# Designing a minibinder against a Liquorilactobacillus PRD domain

This site poses a problem of mixed chemistry. Its helices present valines, leucines and alanines interspersed with threonines, a histidine and charged side chains. A binder has to cover the nonpolar surface without leaving polar groups stranded. The target is a PRD domain-containing protein from Liquorilactobacillus, possibly a single domain of it, and the binder is a helical protein of 91 residues.

Target sequence: MLKPENVMDKRNLEVNLVRNFTVERVLGTLTILDARTVLRAIDRFIEKYEHVSGFTLNNQSRVALYVHISALVERLIRNEPMTSYTNISKLQASKAEELRQIKTAFSVIENLYSVKIPMTEIAYIFELLEKTRV

Starting binder: MSEEEENSIDLILVLDFALMLDRFIDEIQAGADAGGVVSDEDIETLEFAMRDVAEFAKDNPKAKKEFIKFLKKVKKKGIDVDPVFELLKKQ

In silico complex, binder last:
Amino acid sequence: MLKPENVMDKRNLEVNLVRNFTVERVLGTLTILDARTVLRAIDRFIEKYEHVSGFTLNNQSRVALYVHISALVERLIRNEPMTSYTNISKLQASKAEELRQIKTAFSVIENLYSVKIPMTEIAYIFELLEKTRV
Amino acid sequence: MSEEEENSIDLILVLDFALMLDRFIDEIQAGADAGGVVSDEDIETLEFAMRDVAEFAKDNPKAKKEFIKFLKKVKKKGIDVDPVFELLKKQ
């Protein structure tokens, strides 16, 4: 006889599969990047970040990261990074280790696409991660 | 935006999503105008994506305002966005 938690586990897997499929289809509109390749690269970024930070990201947080980082990488390839972040010096002084962890985790994406992420864009990723951590 | 960094990232997220969704909708529309069939997968993709954006936007007034503008644009294209508006009203 199947246990109730086995039924709930199966339903959770189905919801996650639908969301992952949905994100891949939306990212199919990217103009430079291959959606599957960049999704895998972002998964590696997330895995590294979770390892070094000790935080866990929920599925909705992952979707936001997929969309934002994909758009970010295309801007970096076009040499169009955001150039300003309010109070960047204050953030660097108070959150140096957190920013370093993001930069370290992002290296897989920098290497794959031959781009360099500036501190301004790391700061926006930091704010996204702060909103999405559990 | 001059005061809160969270407002900046919430707005950026809405703009990122809206850009990609707007292009996705245009591709669906172009296919339909050429005599193609709009698939159930395309409609489901739009619904899930817009609900995800609503969850990020609903607690930030500036991001919510920009997302509502996007939803009105989508509604003019004939897509039912009323369920997404209901998520935004729950705030």
């Amino acid at each position: 006889m199947l246990k109730p938690e086995n039924v709930m586990d199966k339903r959770n897997l189905e919801v996650n599969l639908v969301r992952n499929f949905t994100v891949e289809r939306v990212l199919g509109t990217l103009t430079i990047l291959d959606a599957r390749t960049v999704l895998r690269a972002i998964d590696r970024f997330i895995e590294k970040y979770e390892h070094v930070s000790g935080f866990t990201l929920n599925n909705q947080s992952r979707v936001a990261l997929y969309v934002h980082i994909s758009a970010l990488v295309e801007r970096l390839i076009r040499n169009e990074p955001m150039t300003s972040y309010t109070n960047i010096s204050k953030l660097q002084a108070s959150k140096a280790e957190e920013l370093r962890q993001i930069k370290t985790a992002f290296s897989v994406i920098e290497n794959l696409y031959s781009v360099k992420i500036p501190m301004t864009e790391i700061a926006y990723i930091f704010e996204l991660l702060e909103k999405t951590r559990v | 935006m001059s005061e809160e960094e969270e407002n900046s990232i919430d707005l950026i997220l809405v703009l990122d999503f809206a850009l990609m969704l707007d292009r996705f909708i245009d591709e669906i529309q172009a296919g339909a105008d050429a005599g193609g069939v709009v698939s159930d997968e395309d409609i489901e993709t739009l619904e899930f994506a817009m609900r995800d954006v609503a969850e990020f936007a609903k607690d930030n007034p500036k991001a919510k305002k920009e997302f509502i503008k996007f939803l009105k644009k989508v509604k003019k294209k004939g897509i039912d966005v009323d369920p997404v508006f209901e998520l935004l009203k729950k705030q």

All structures here are models, and every binding outcome is a prediction drawn from the modeled interface, with nothing measured. The binder initially meets the target through its second and third helices. Each design adds mutations to the working design, meaning the best so far, and is compared with it.

## M20->I + R23->Q + F24->L

With these mutations, predicted binding deteriorates sharply versus the working design. In the starting complex, binder M20 reaches target V26, L27, V67 and A71, while binder R23 and F24 rest against target T29. The variant has no reliable placement. Shortening three nearby side chains may leave this patch poorly covered, but their effects cannot be separated.

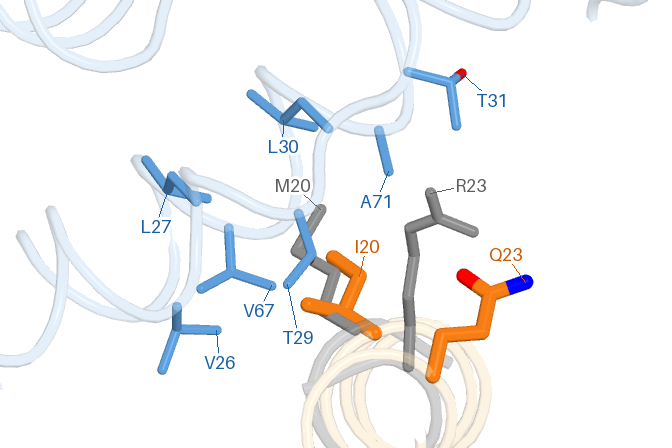
M20->I and R23->Q are overlaid on the earlier pose near target V26, L27, T29 and V67, with old side chains gray, new ones orange and target residues blue. Each close-up shows one of several predicted models, with close polar atoms joined by dashes; the description keeps to bonds found in a majority of the models.

## D10->Q + F17->Y + M20->F + F56->M

Owing to this combination, the complex is expected to weaken greatly, and no dependable pose emerges. Binder D10 loses the charge behind its salt bridge to target K131, and F56 gives up the ring that lies on target Q60 and A64. Binder F17, which covers target V63 and V67, gains a hydroxyl, while position 20 becomes bulky and rigid. Any of these could contribute.

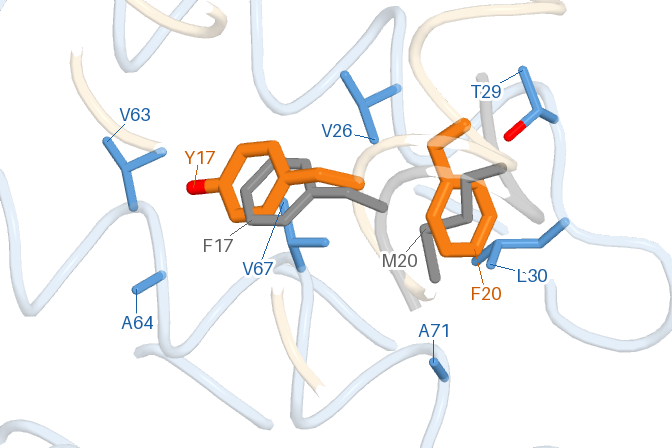
M20->F and F17->Y appear beside target V26, V63, V67 and A71.

## E6->L + I12->V + F17->E + F56->K

The predicted effect on affinity is strongly detrimental, and the binder's position becomes uncertain. Binder E6 only grazes target E127, but I12 sits against target M82 and Y124, where valine offers less surface. Charges replace both phenylalanines, which is plausibly costly because the target valines beneath F17 cannot compensate a carboxylate.

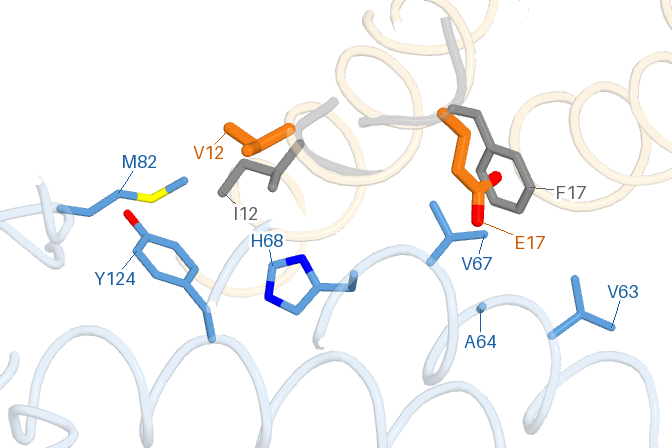
I12->V and F17->E are overlaid on the earlier pose near target V63, V67, M82 and Y124.

## E27->S

My guess from the model is that E27->S leaves binding about unchanged. Binder E27, on the second helix, only brushes target T29, and serine makes no lasting contact. Little appears to depend on this side chain, and the working design keeps its glutamate.

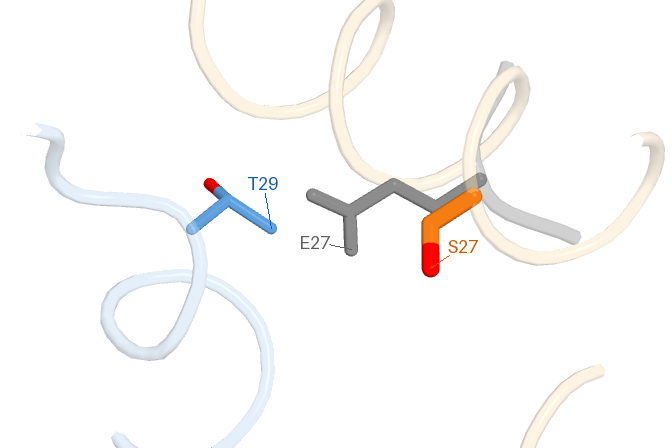
E27->S is shown beside target T29.

## E5->D

With E5->D, predicted binding improves, and this becomes the working design. Binder E5, in the first helix, skims target Y85, T86, N87 and E127, whereas the shorter aspartate has no persistent partner. Elsewhere, binder N7 gains contact with target Y124, and binder E41 with target R25. Drawing an acid back from target E127 may let the binder settle better, though that is an inference.

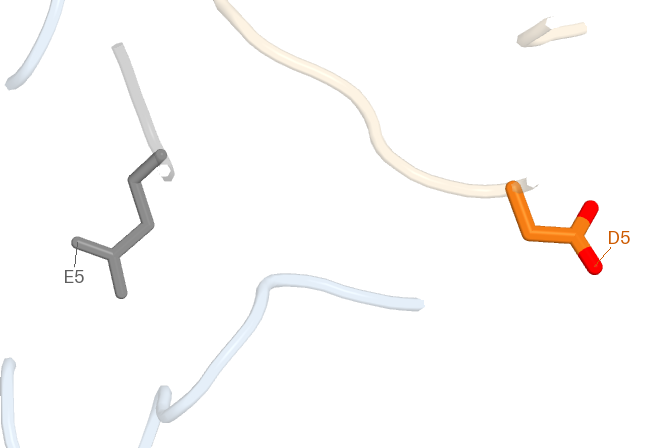
E5->D is shown with the old binder overlaid on the new pose and no target residue close enough to draw.

## I9->H + D10->E + L13->W + E55->S

Owing to these mutations, the modeled complex weakens severely and has no clear pose. Binder I9 nestles among target H68, Y124, E127 and L128, and binder L13 meets target A64. A polar ring and a very large one may fit these spaces poorly. D10->E also lengthens the partner of target K131, while E55->S removes only a glancing contact with target Q60.

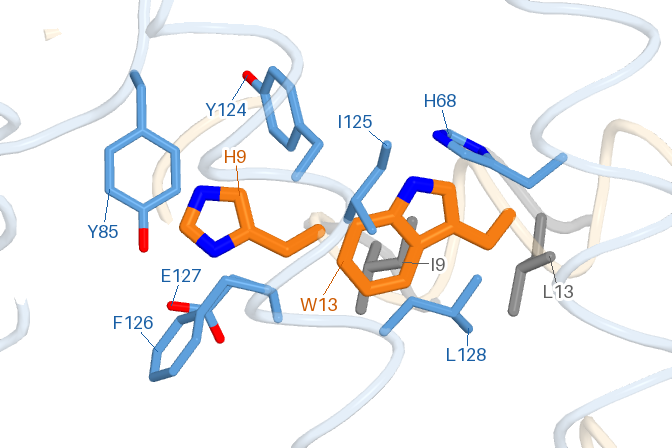
I9->H and L13->W appear near target H68, Y124, E127 and L128.

## R23->N + E41->P + D42->S + F56->L

The expected effect on affinity is heavily detrimental, with no trustworthy placement. In the working design, binder R23 hydrogen-bonds to the backbone of target T29, and binder E41 and D42 both form salt bridges with target R25. The mutations remove both acids, shorten the hydrogen-bond donor and put proline into the third helix. They also shrink the side chain covering target Q60 and A64, so no single cause stands out.

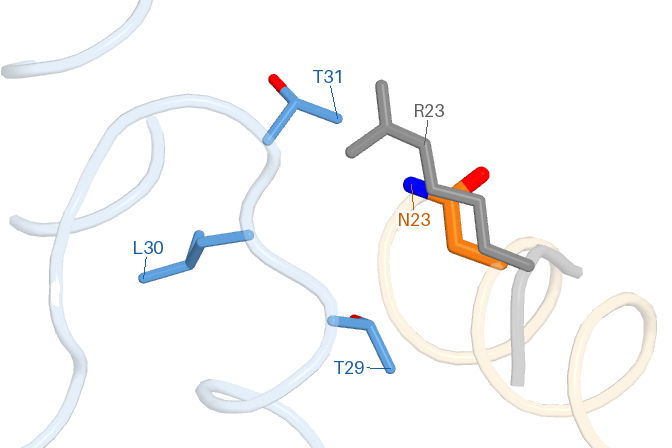
R23->N is shown beside target T29, L30 and T31.

## I9->L + A49->M

My reading of the model is that I9->L + A49->M strengthens binding, and both mutations carry forward. Binder L9 retains contact with target Y124, E127 and L128 and adds K131, while giving up H68 and a backbone hydrogen bond to E127. On the third helix, A49 scarcely reaches target T22 and V26, but methionine lies against target V26 and V63. A flexible nonpolar chain suits that gap, although the pair shares the credit.

Nearby contacts shift too. Binder F17 gains target A64 as binder L13 loses it, and binder F24 gains target V26 as binder M20 trades it for target S70. Binder N7 loses its hold on target Y124.

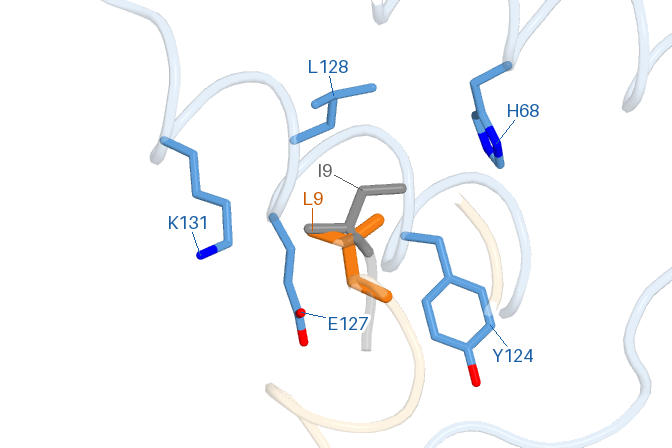
I9->L appears among target H68, Y124, E127, L128 and K131.

## S2->N

With S2->N, predicted binding holds roughly steady. Neither residue at this first-helix position maintains contact with the target. Binder F56 loses a contact with target L128 at no evident cost, and the working design stays as it is.

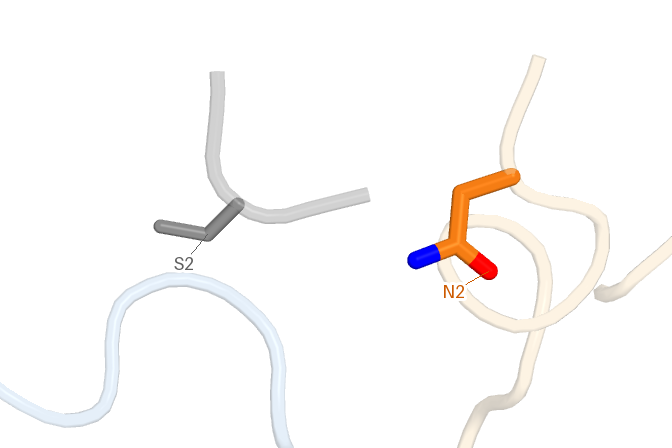
S2->N is shown with the old binder overlaid on the new pose and no target residue within drawing range.

## M20->Q + D42->Y

Owing to M20->Q + D42->Y, the complex is predicted to weaken substantially, leaving no credible pose. Binder M20 lies among target L27, L30, V67, S70 and A71, mostly nonpolar surroundings for an amide. Tyrosine at binder position 42 cannot replace the salt bridge to target R25. Either change could account for the loss.

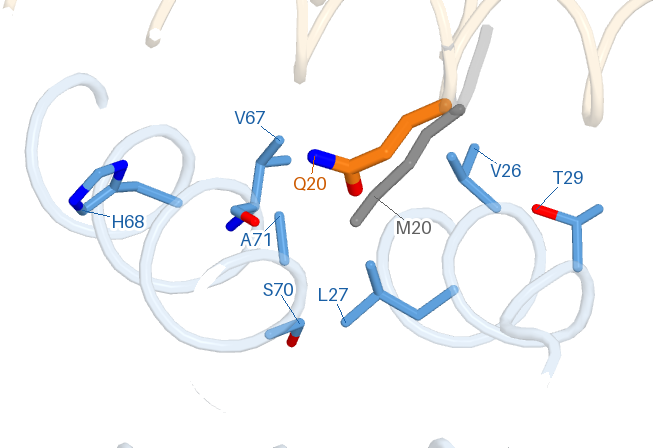
M20->Q is overlaid on the earlier pose near target L27, V67, S70 and A71.

## D10->W + F24->W + T45->Y

The computed effect on affinity is strongly detrimental, and the pose is unresolved. Large rings replace binder D10, which pairs with target K131, F24, which lies on target R25 and V26, and T45, which hydrogen-bonds to target T22. Crowding and lost polar pairing are both plausible explanations.

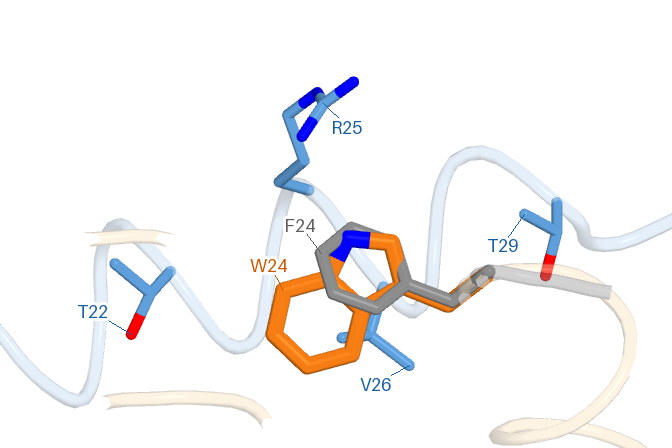
F24->W is overlaid on the earlier pose beside target T22, R25, V26 and T29.

## R23->S + F24->N

My expectation from the model is that R23->S + F24->N weakens binding greatly. No convincing pose remains. Serine probably cannot span the distance from binder position 23 to the backbone of target T29, and asparagine offers little cover for target R25 and V26. As in the first design, shortening both side chains accompanies a large predicted loss.

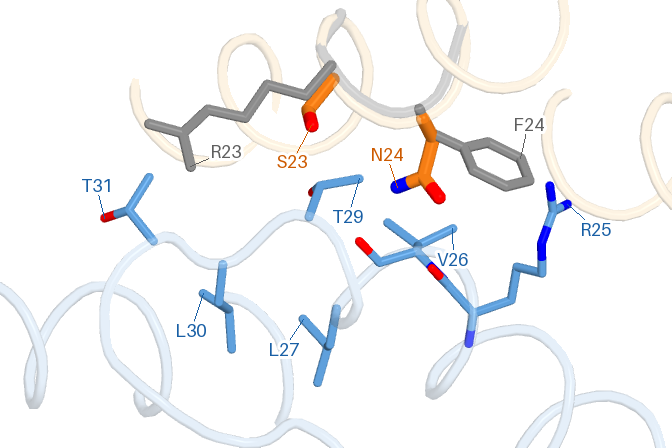
F24->N and R23->S are overlaid on the earlier pose near target R25, V26 and T29.

## D5->E + K73->E

With D5->E + K73->E, predicted binding deteriorates sharply and the pose shifts. Binder position 5 trades a faint contact with target T86 for one with target S84. Position 73, on the binder's fourth helix, has no regular target partner before or after. The reversion undoes an earlier predicted gain, but these contacts do not explain so large a drop.

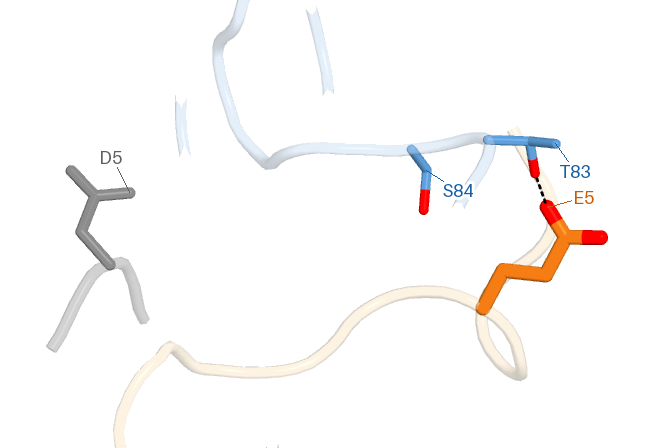
D5->E appears near target T83 and S84, with the old binder overlaid on the new pose.

## L13->I + M20->L + T45->V

Owing to these mutations, the modeled complex strengthens, and all three enter the working design. Binder I13 keeps the leucine's contacts with target H68 and L128. Binder V45 still rests on target T22, without threonine's hydrogen bond. Binder L20 only grazes target V26, L27, T29, L30 and V67, where methionine packed more closely. The contacts offer no clear reason for the gain, though they suggest that neither methionine nor that hydrogen bond is essential.

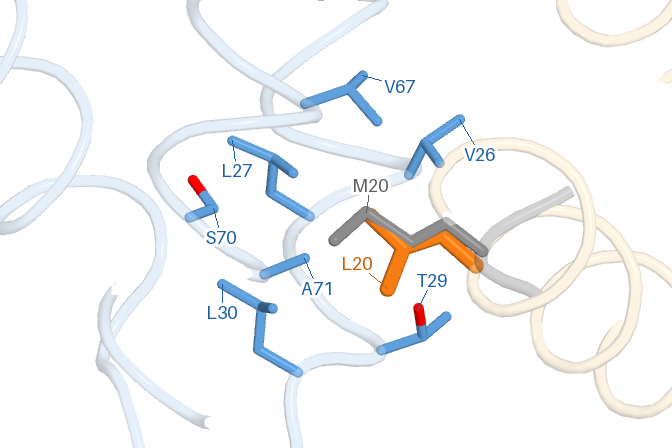
M20->L is shown near target V26, L27, T29, L30 and V67.

## N7->M + F24->Y + A54->M + K72->E

The predicted effect on affinity is beneficial, and all four mutations carry forward. Binder Y24 stays against target R25 and V26, loses target T29 and adds a hydrogen bond to R25. An aromatic ring with a polar tip suits a valine lying beside an arginine, but the gain cannot be assigned to it alone.

Binder M7, in a loop, merely brushes target Y124, and positions 54 and 72 have no stable target contact. Elsewhere, binder M49 gains target T22, and binder D52 gains target V63.

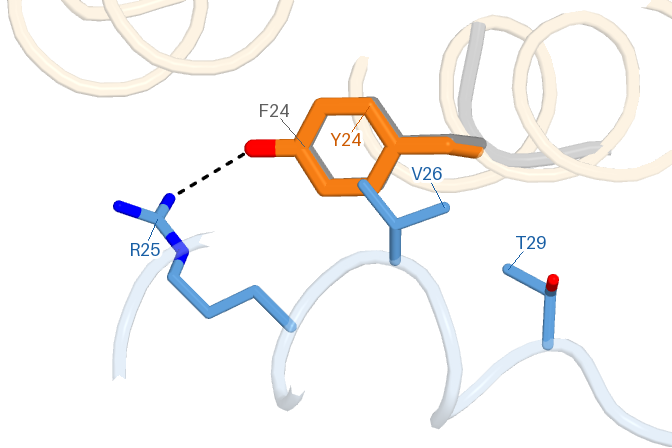
F24->Y appears beside target R25, V26 and T29.

## L9->Y

My guess from the model is that L9->Y weakens binding considerably. Tyrosine at binder position 9 still meets target E127, L128 and K131 but loses target Y124. Because this mutation stands alone, it points directly to a sensitive position. The long, flat ring probably fits less well than a compact aliphatic side chain, and leucine stays.

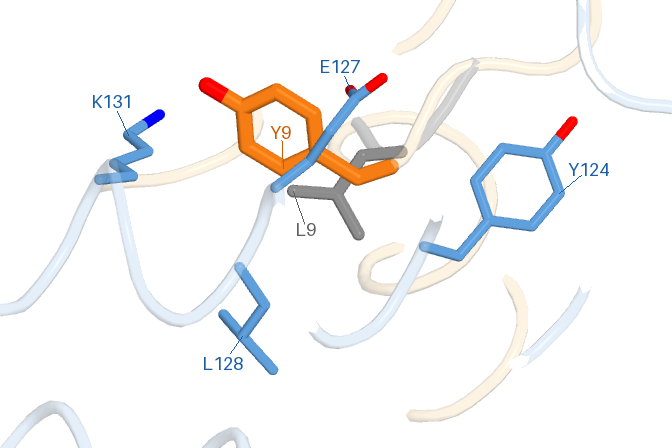
L9->Y is shown among target Y124, E127, L128 and K131.

## The resulting design and what the target favors

The best design combines E5->D + N7->M + I9->L + L13->I + M20->L + F24->Y + T45->V + A49->M + A54->M + K72->E. It is predicted to bind far better than the start, with a confidently modeled interface.

Final binder: MSEEDEMSLDLIIVLDFALLLDRYIDEIQAGADAGGVVSDEDIEVLEFMMRDVMEFAKDNPKAKKEFIKFLEKVKKKGIDVDPVFELLKKQ

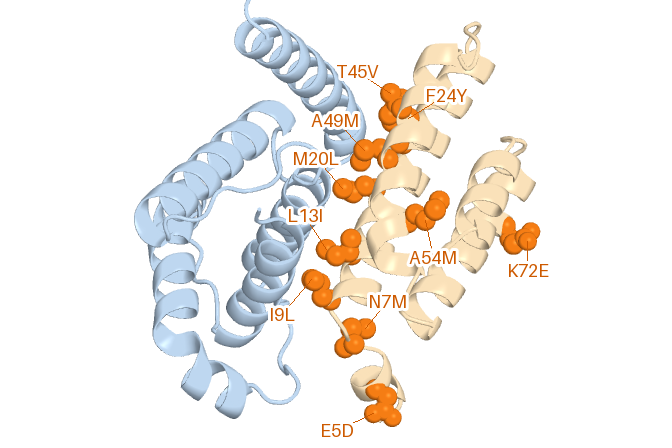
The final complex shows the target in pale blue and the binder in pale orange, with side chains that differ from the start as orange spheres.

The predictions favor compact aliphatic residues at binder positions 9, 12 and 13, against target H68, M82, Y124 and L128. The nonpolar cover continues with binder F17 on target V63, A64 and V67, and F56 on target A64 and L128. Binder L21, V45, F48 and M49 together cover target T22, V26 and V63. Binder position 20 accommodates methionine or leucine.

Around this core, the favored models pair binder D10 with target K131, D16 with target H68, D42 with target R25, and R23 with the backbone of target T29. Binder Y24 supplies both packing and a hydrogen bond at target R25. Aspartate is preferred to glutamate at binder position 5, while positions 2 and 27 tolerate the small polar substitutions tried.

The clearest thing to avoid is tyrosine at binder position 9. The predictions also disfavor shortening binder positions 23 and 24 together, removing the acids at 10 and 42, and putting charges, polar groups or oversized rings into the nonpolar core. Those warnings come from combined mutations, so they are less certain for any single position.